# Minibinder design review: type I restriction modification specificity protein

The target is a bacterial type I restriction modification DNA specificity domain-containing protein.

Target sequence: MGEVCDYKSGVWAQADPEGIPVLRSTDFLPDGSLSYGTAIRLALNEKQLRKSILQPGGILLERSGGGPNKPVGRVAYFQGQGTYCFGNFITCLRVSRADVEPKFLFYYLFHFHISGRTEPLQTQTTNIRNLRFNEYLAITIPLPPLEEQKRIVAHLQEVQEKIKALKEAQDQTEEKLKRLEQAILNKAFRGEL

Starting binder: MSEEEFEEFLEEWKSIFKSELREIKASLEYALELAKRSGGASEEDIREIEELLRQAKELLRSF

Computed backbone of the complex, before any changes:
């Protein structure tokens, strides 16, 4: 892990509705994507902005936080447009080798966490968990040839996009039916059925 | 990386996708039942749900 990527810690500052959007673990979605519209806005100075500005292909790692039943070590993949930074409980991993596809590394680290293999790499204080980052950096990453990495990424992304589209359509359908259900209930209360 | 580790990685991703699709399928089956029963859902709404259900089933079969 440490041989294939660089890393940077995040920032924190005063909340400011006109500030810079800062991604946190609360913005991580279950599929490893990010909720960009919910990012808190902070009054970052120029140094903090330069330190923590995100570029497409960054992998956000939840390094601290969680709770007794919520292990840290979740990852999310950044591909947003515009200016985003990340919070001080997050580490951004960036691939530093030309023979490593960033999205392949993301899919592997996501799997590593979901399979429970990050749980032994963390400590818990009274209120939060902390990832033992030196042990995280020691993770062995399976690296097939770069072209195979890209083929796998393309396949996983294609399936994931189809599932996302179905989920969005299903959410819209569910919303319509909730409104219909409420109308039927209102008629029943008024005796209009 | 061993072939076994790589296959485990791929099989886990397939398992994650299948689990998500099964939840979507179950939700769509419930939505279809409610739409047919309510009398308030349009014929077009029912066809939309049926098409989404077909797509979910087709994607599940691809695994």
């Amino acid at each position: 892990m440490g041989e294939v990527c660089d890393y940077k810690s995040g920032v924190w500052a005063q909340a400011d509705p006109e500030g810079i959007p800062v991604l946190r673990s609360t913005d991580f979605l279950p599929d490893g994507s990010l909720s960009y519209g919910t990012a808190i806005r902070l009054a970052l100075n120029e140094k903090q902005l330069r330190k923590s500005i995100l570029q497409p292909g960054g992998i956000l790692l939840e390094r601290s936080g969680g709770g007794p039943n919520k292990p840290v070590g979740r990852v999310a993949y950044f591909q947003g447009q515009g200016t985003y930074c990340f919070g001080n409980f997050i580490t951004c991993l960036r691939v530093s080798r030309a023979d490593v596809e960033p999205k392949f590394l993301f899919y592997y680290l996501f799997h590593f966490h979901i399979s429970g293999r990050t749980e032994p790499l963390q400590t818990q204080t009274t209120n939060i968990r902390n990832l033992r980052f030196n042990e995280y950096l020691a993770i062995t990453i399976p690296l097939p040839p770069l072209e195979e990495q890209k083929r796998i990424v393309a396949h996983l992304q294609e399936v994931q996009e189809k599932i996302k589209a179905l989920k969005e359509a299903q959410d819209q359908t569910e919303e319509k039916l909730k409104r219909l259900e409420q109308a039927i209930l209102n008629k029943a209360f008024r005796g209009e059925l | 990386m061993s072939e076994e580790e790589f296959e485990e990685f791929l099989e886990e991703w397939k398992s994650i996708f299948k689990s998500e699709l099964r939840e979507i399928k179950a939700s769509l089956e419930y939505a279809l039942e409610l739409a047919k029963r309510s009398g308030g859902a349009s014929e077009e709404d029912i066809r939309e749900i049926e098409e989404l259900l077909r797509q979910a089933k087709e994607l599940l079969r691809s695994f």

All structures and binding effects here are computed rather than measured, and may be mistaken.

## Step 1: L21Y and G40V

Binder Leu21 rests on target Ile163, and binder Gly40 grazes target Leu180. With L21Y and G40V, the design scores far below the start. Val40 reaches target Leu180 and Lys187, but Tyr21 finds no lasting partner. Losing leucine's hydrophobic fit may be the cause, though neither mutation is tested alone.

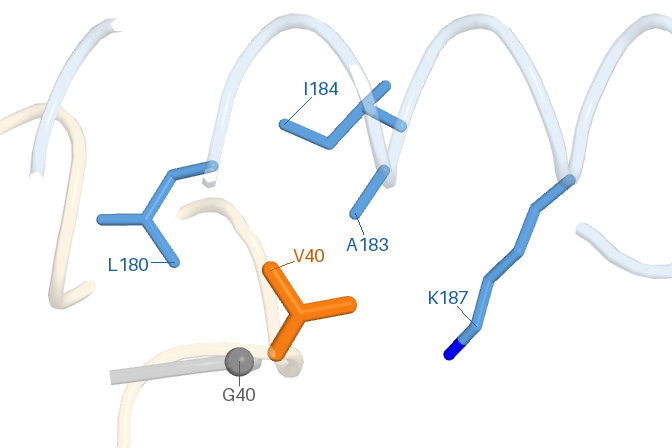
G40V near target Leu180 and Lys187, with the old residue gray, the new one orange and the target's residues blue. The close-ups each come from a single predicted structure, whose polar contacts are dashed; the description keeps to bonds found in a majority of the models.

## Step 2: F9W and L10M

Binder Phe9 sits among target Phe104, Tyr107, Tyr108 and His111, while Leu10 brushes target Ile152. F9W with L10M scores level with the start and is not kept. Trp9 adds target Ile152 and Leu156, but binder Trp13 loses a hydrogen bond, perhaps cancelling the gain.

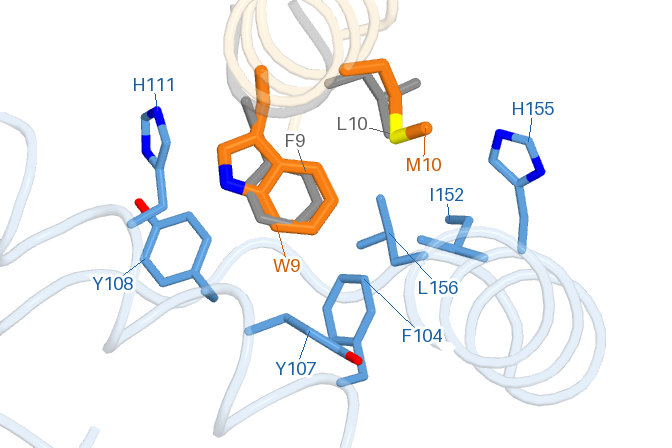
F9W and L10M among target Phe104, Tyr107, Tyr108, His111 and Ile152.

## Step 3: W13M and S38H

Binder Trp13 contacts target Tyr107, Phe110 and Leu156 and hydrogen-bonds to the Tyr107 backbone. Ser38, in the binder's loop, meets target Leu180 and Ile184. The mutations are predicted to impair binding. Met13 gains target His111 but loses Phe110 and the hydrogen bond, while His38 loses target Leu180. Either change could be responsible.

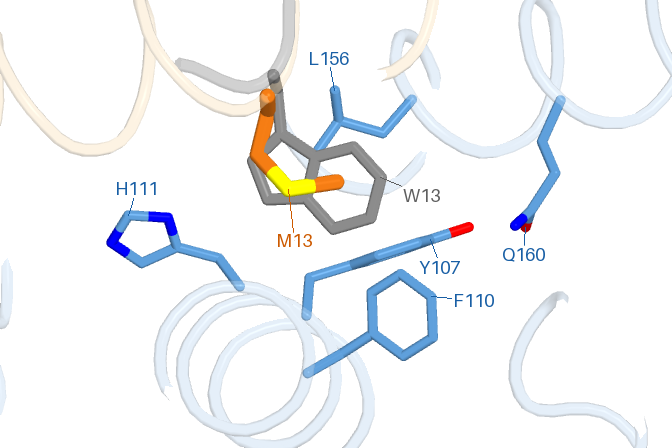
W13M beside target Tyr107, Phe110, His111 and Leu156.

## Step 4: F9M and F17V

These mutations replace binder Phe9, in the target's aromatic cluster, and Phe17, which covers target Leu156, Val159, Gln160 and Ile163. The result is expected to be a much weaker binder than the start. It cannot be placed reliably on the target, possibly because one or both rings anchor the first helix.

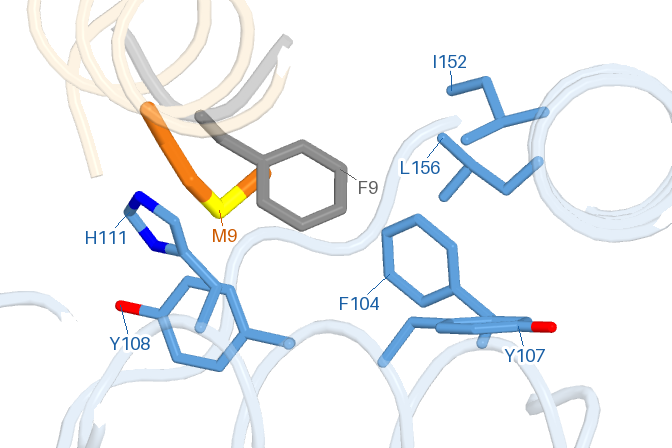
F9M with target Phe104, Tyr107, Tyr108 and His111.

## Step 5: L21F and A56L

Both mutations add bulk, where binder Leu21 meets target Ile163 and Ala56 skims target Leu166. They are predicted to destabilize the complex greatly. The modelled arrangement is too uncertain to read contacts from, so crowding between the helices is only a guess.

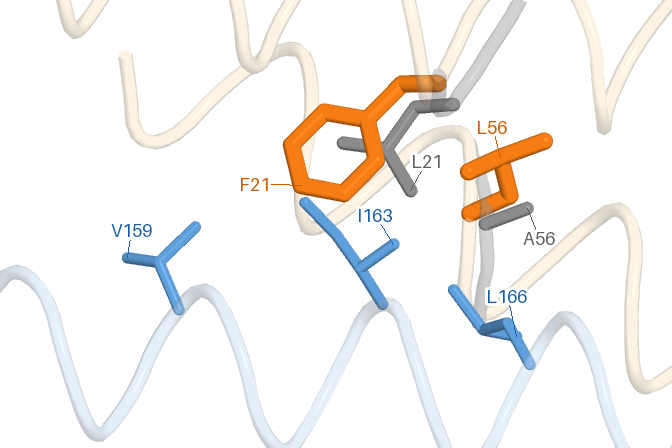
L21F and A56L with target Val159, Ile163 and Leu166.

## Step 6: S38E and F63Y

Binder Ser38 lies against target Leu180 and Ile184, and the terminal Phe63 against target Val159. This variant scores below the start. Tyr63 keeps its contact and adds a hydrogen bond to target His155, but Glu38 only grazes target Lys187. A charged side chain may suit the hydrophobic patch by the loop poorly.

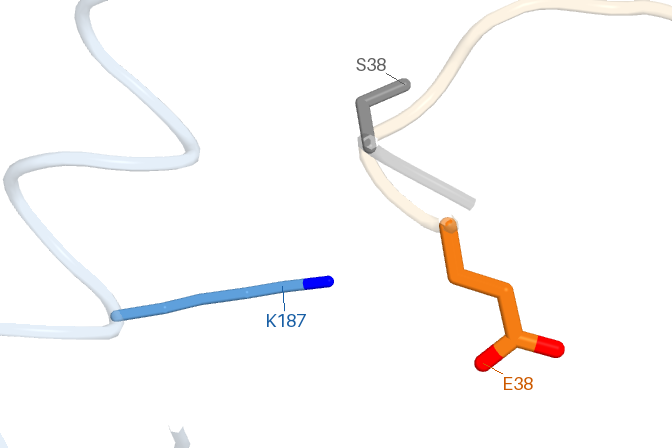
S38E near target Lys187, with the old binder superimposed on the new pose.

## Step 7: L34Y and D45G

Binder Leu34 touches target Leu177 and Glu181, and Asp45 forms a salt bridge with target Lys176. Predicted binding is essentially unchanged by the mutations, so the start remains the best design so far. Tyr34 retains target Leu177 and Gly45 gives up the bridge, which therefore seems dispensable.

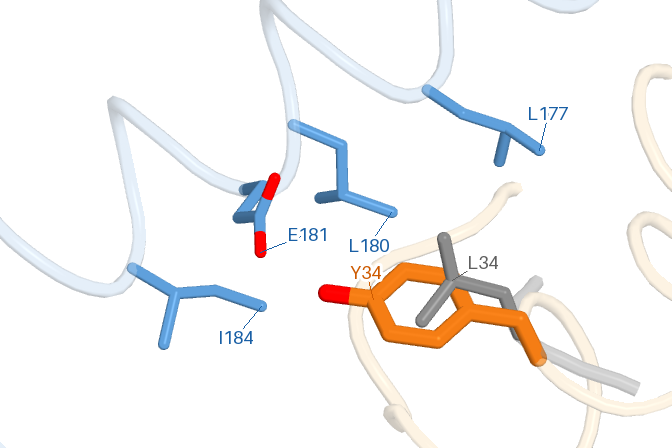
L34Y beside target Leu177 and Glu181.

## Step 8: E4L and A31D

Binder Glu4 has no regular target partner, and Ala31 only just reaches target Thr173 and Leu177. E4L with A31D is predicted to improve binding, and both carry forward. Asp31 sits more fully against those residues and hydrogen-bonds to target Gln170, replacing a bond from binder Ser27. Leu4 stays off the interface, making Asp31 the likelier contributor, although the pair is never separated.

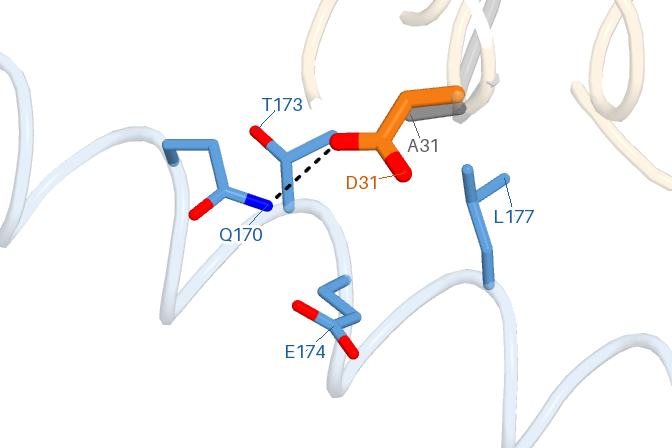
A31D among target Gln170, Thr173, Glu174 and Leu177.

## Step 9: F6G and W13M

Binder Phe6 contacts target Phe104, Pro144 and Ile152, while Trp13 still engages target Tyr107, Phe110 and Leu156. The variant scores about even with the best design so far and is set aside. Gly6 leaves the interface and Met13 loses the backbone hydrogen bond. New contacts, Met13 with target His111 and binder Leu10 with target Leu156, may compensate.

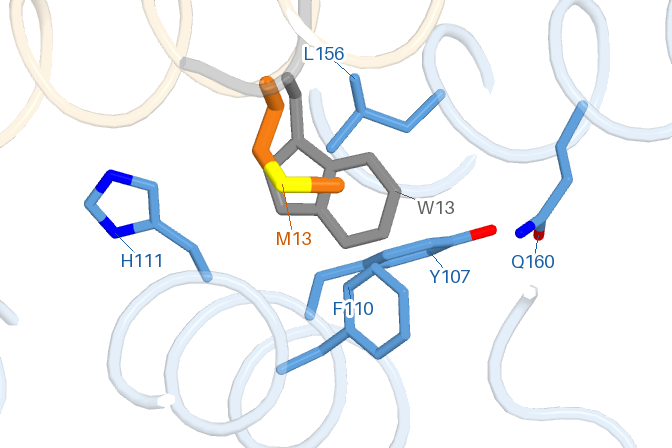
W13M near target Phe110, His111 and Leu156.

## Step 10: E20D and I24E

Binder Glu20 leans on target Ile163, and Ile24 on target Leu166 and Lys167. With both mutations, the design is predicted to bind far more weakly. Asp20 gains a salt bridge to target Lys167, but Glu24 loses target Leu166, and binder Asp31 approaches the like-charged target Glu174. Lost hydrophobic contact and repulsion plausibly outweigh the new polar bonds.

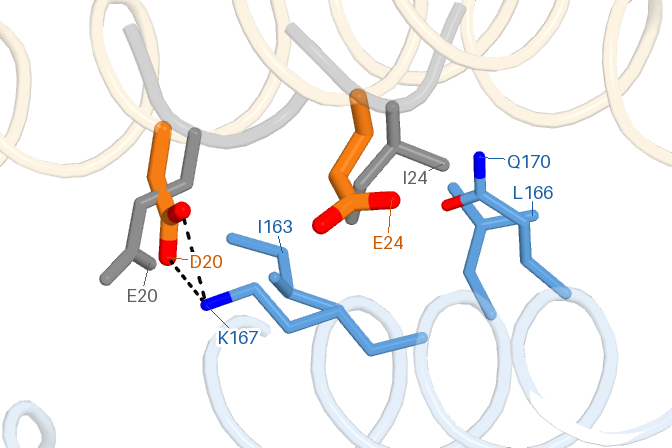
I24E and E20D facing target Ile163, Leu166 and Lys167.

## Step 11: F9L and E20K

This step alters binder Phe9, in the aromatic cluster, and Glu20, beside target Ile163. It scores below the best design so far. Leu9 holds target Tyr108 and His111 but loses Phe104 and Tyr107, while Lys20 scarcely reaches target Ile163. Leucine probably fills the cluster less well than a ring, though the charge reversal may also matter.

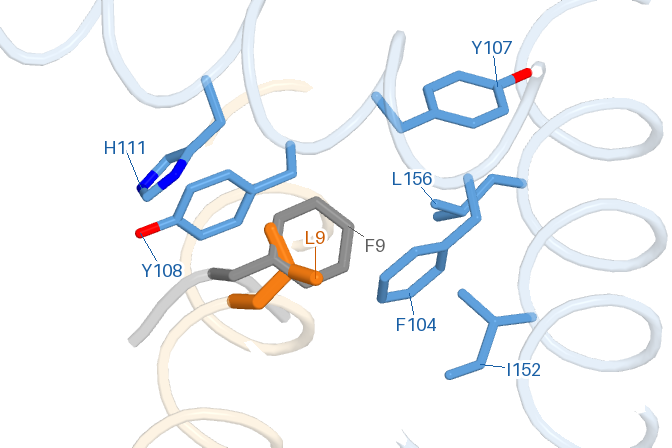
F9L among target Phe104, Tyr107, Tyr108 and His111.

## Step 12: W13M and I16Y

Binder Trp13, hydrogen-bonded to target Tyr107, now changes alongside Ile16, which lightly touches target Ile114. The pair is predicted to stabilize the complex and joins E4L and A31D in the best design so far. Met13 contacts target Tyr107, Phe110 and His111, and Tyr16 lies across target Phe110 and Ile114. Binder Glu8 and Glu12 also gain salt bridges to target Arg117. Since earlier W13M pairings bring no gain, the tyrosine's broader surface likely helps, perhaps using room left by tryptophan.

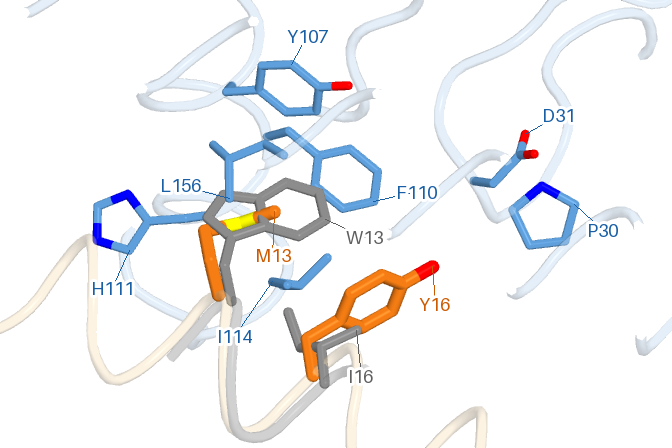
W13M and I16Y against target Tyr107, Phe110, His111 and Ile114.

## Step 13: K14N and S38N

Binder Lys14 makes no persistent contact, and Ser38 now only brushes target Ile184. The mutations leave predicted binding about where it is and are not retained. Asn14 stays free and Asn38 merely skirts target Leu177, Glu181 and Ile184, consistent with little effect.

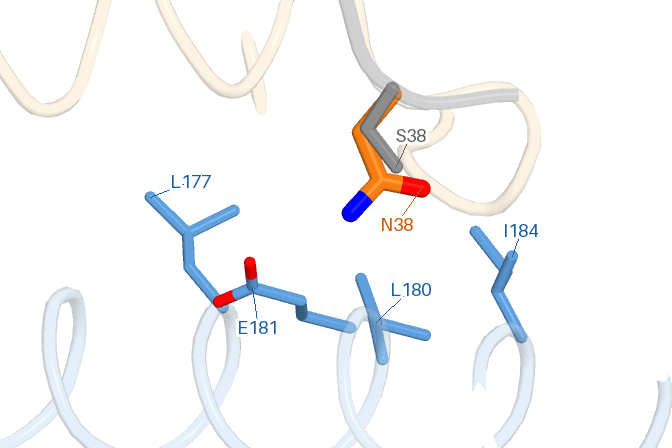
S38N near target Leu177, Glu181 and Ile184.

## Step 14: E12R and S27R

Binder Glu12 hydrogen-bonds to target His111 and pairs with Arg117, while binder Ser27 touches target Gln170. The double arginine variant scores on a par with the best design so far, which stands. Arg12 hydrogen-bonds to target Ser115, and Arg27 bridges to target Glu174 but nears the positive Lys167. Binder Glu5 takes over target Arg117, so gains and losses may balance.

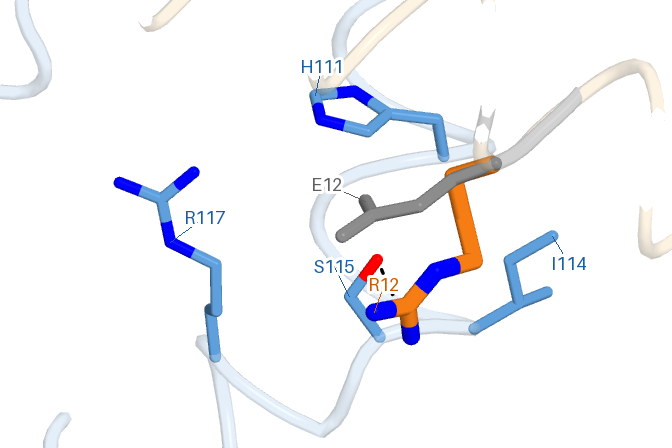
E12R beside target His111, Ile114, Ser115 and Arg117.

## Step 15: E12L and L52T

Binder Glu12, the partner of target His111 and Arg117, changes together with Leu52, which rests on target Ala169. Expected affinity is similar, and neither mutation is kept. Leu12 lies against target His111, Ile114 and Ser115, while Thr52 makes only glancing contact. Binder Glu5 again pairs with target Arg117, possibly covering the lost bridges.

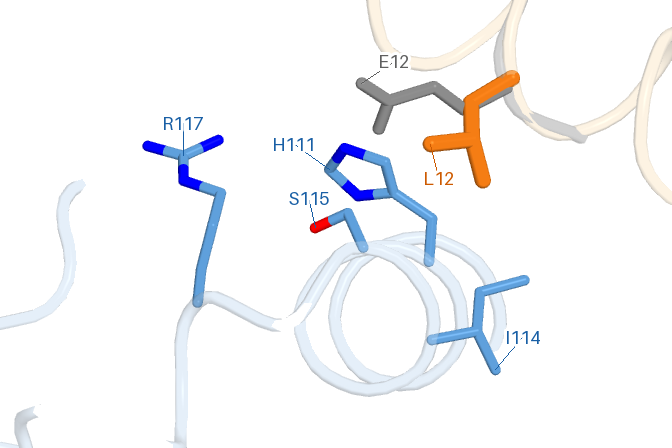
E12L with target His111, Ile114, Ser115 and Arg117.

## Step 16: Y16N and L21Y

Binder Tyr16 covers target Phe110 and Ile114, and Leu21 meets target Ile163. Replacing both is predicted to impair binding severely. Asn16 trades that packing for a hydrogen bond to target His111, and Tyr21 shifts to target Leu166. Both lost hydrophobic fits may contribute.

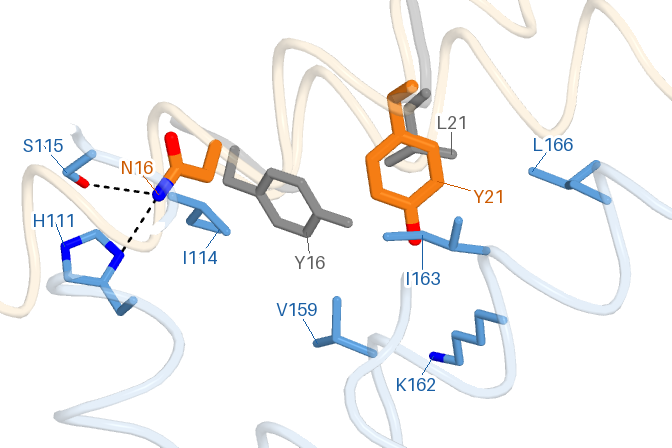
Y16N and L21Y with target His111, Ile114, Ile163 and Leu166.

## Final design: E4L, W13M, I16Y and A31D

The design from step 12 is the best overall and is predicted to bind far more tightly than the start.

Final binder: MSELEFEEFLEEMKSYFKSELREIKASLEYDLELAKRSGGASEEDIREIEELLRQAKELLRSF

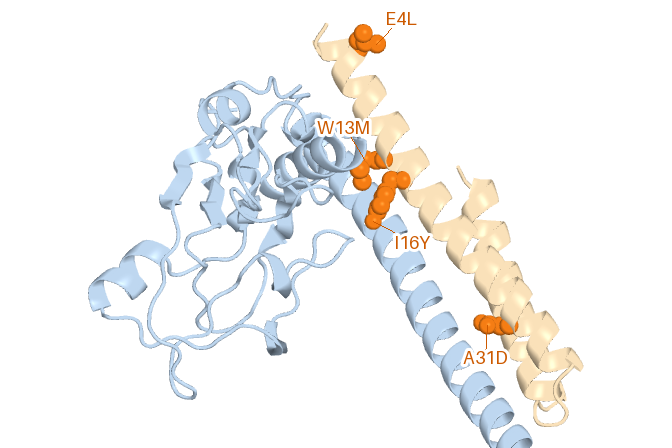
The final complex, with the target pale blue, the binder pale orange and the mutated side chains as orange spheres.

The predictions favor a long, mostly hydrophobic face on the binder's first helix. Against the target helix spanning Phe104 to Ile114, they prefer an aromatic ring at binder position 9 and Met13 paired with Tyr16, with a nearby glutamate for target Arg117. Along target Leu156 to Lys167, they favor keeping binder Phe17 and the aliphatic Leu21 and Ile24. Farther along, binder Asp31 offers a hydrogen-bond acceptor to target Gln170.

Binder positions 6, 12, 14, 27, 34, 45 and 52 tolerate the substitutions tried. The clearest thing to avoid is an aromatic residue at 21, since every such variant scores far below its parent. Non-aromatic residues at 9 or 17, asparagine at 16, replacements of Glu20, an acid at 24, and histidine or glutamate at 38 also accompany weaker predicted binding. All mutations come in pairs, so these preferences are inferences, but new polar bonds repeatedly fail to make up for lost hydrophobic packing in the models.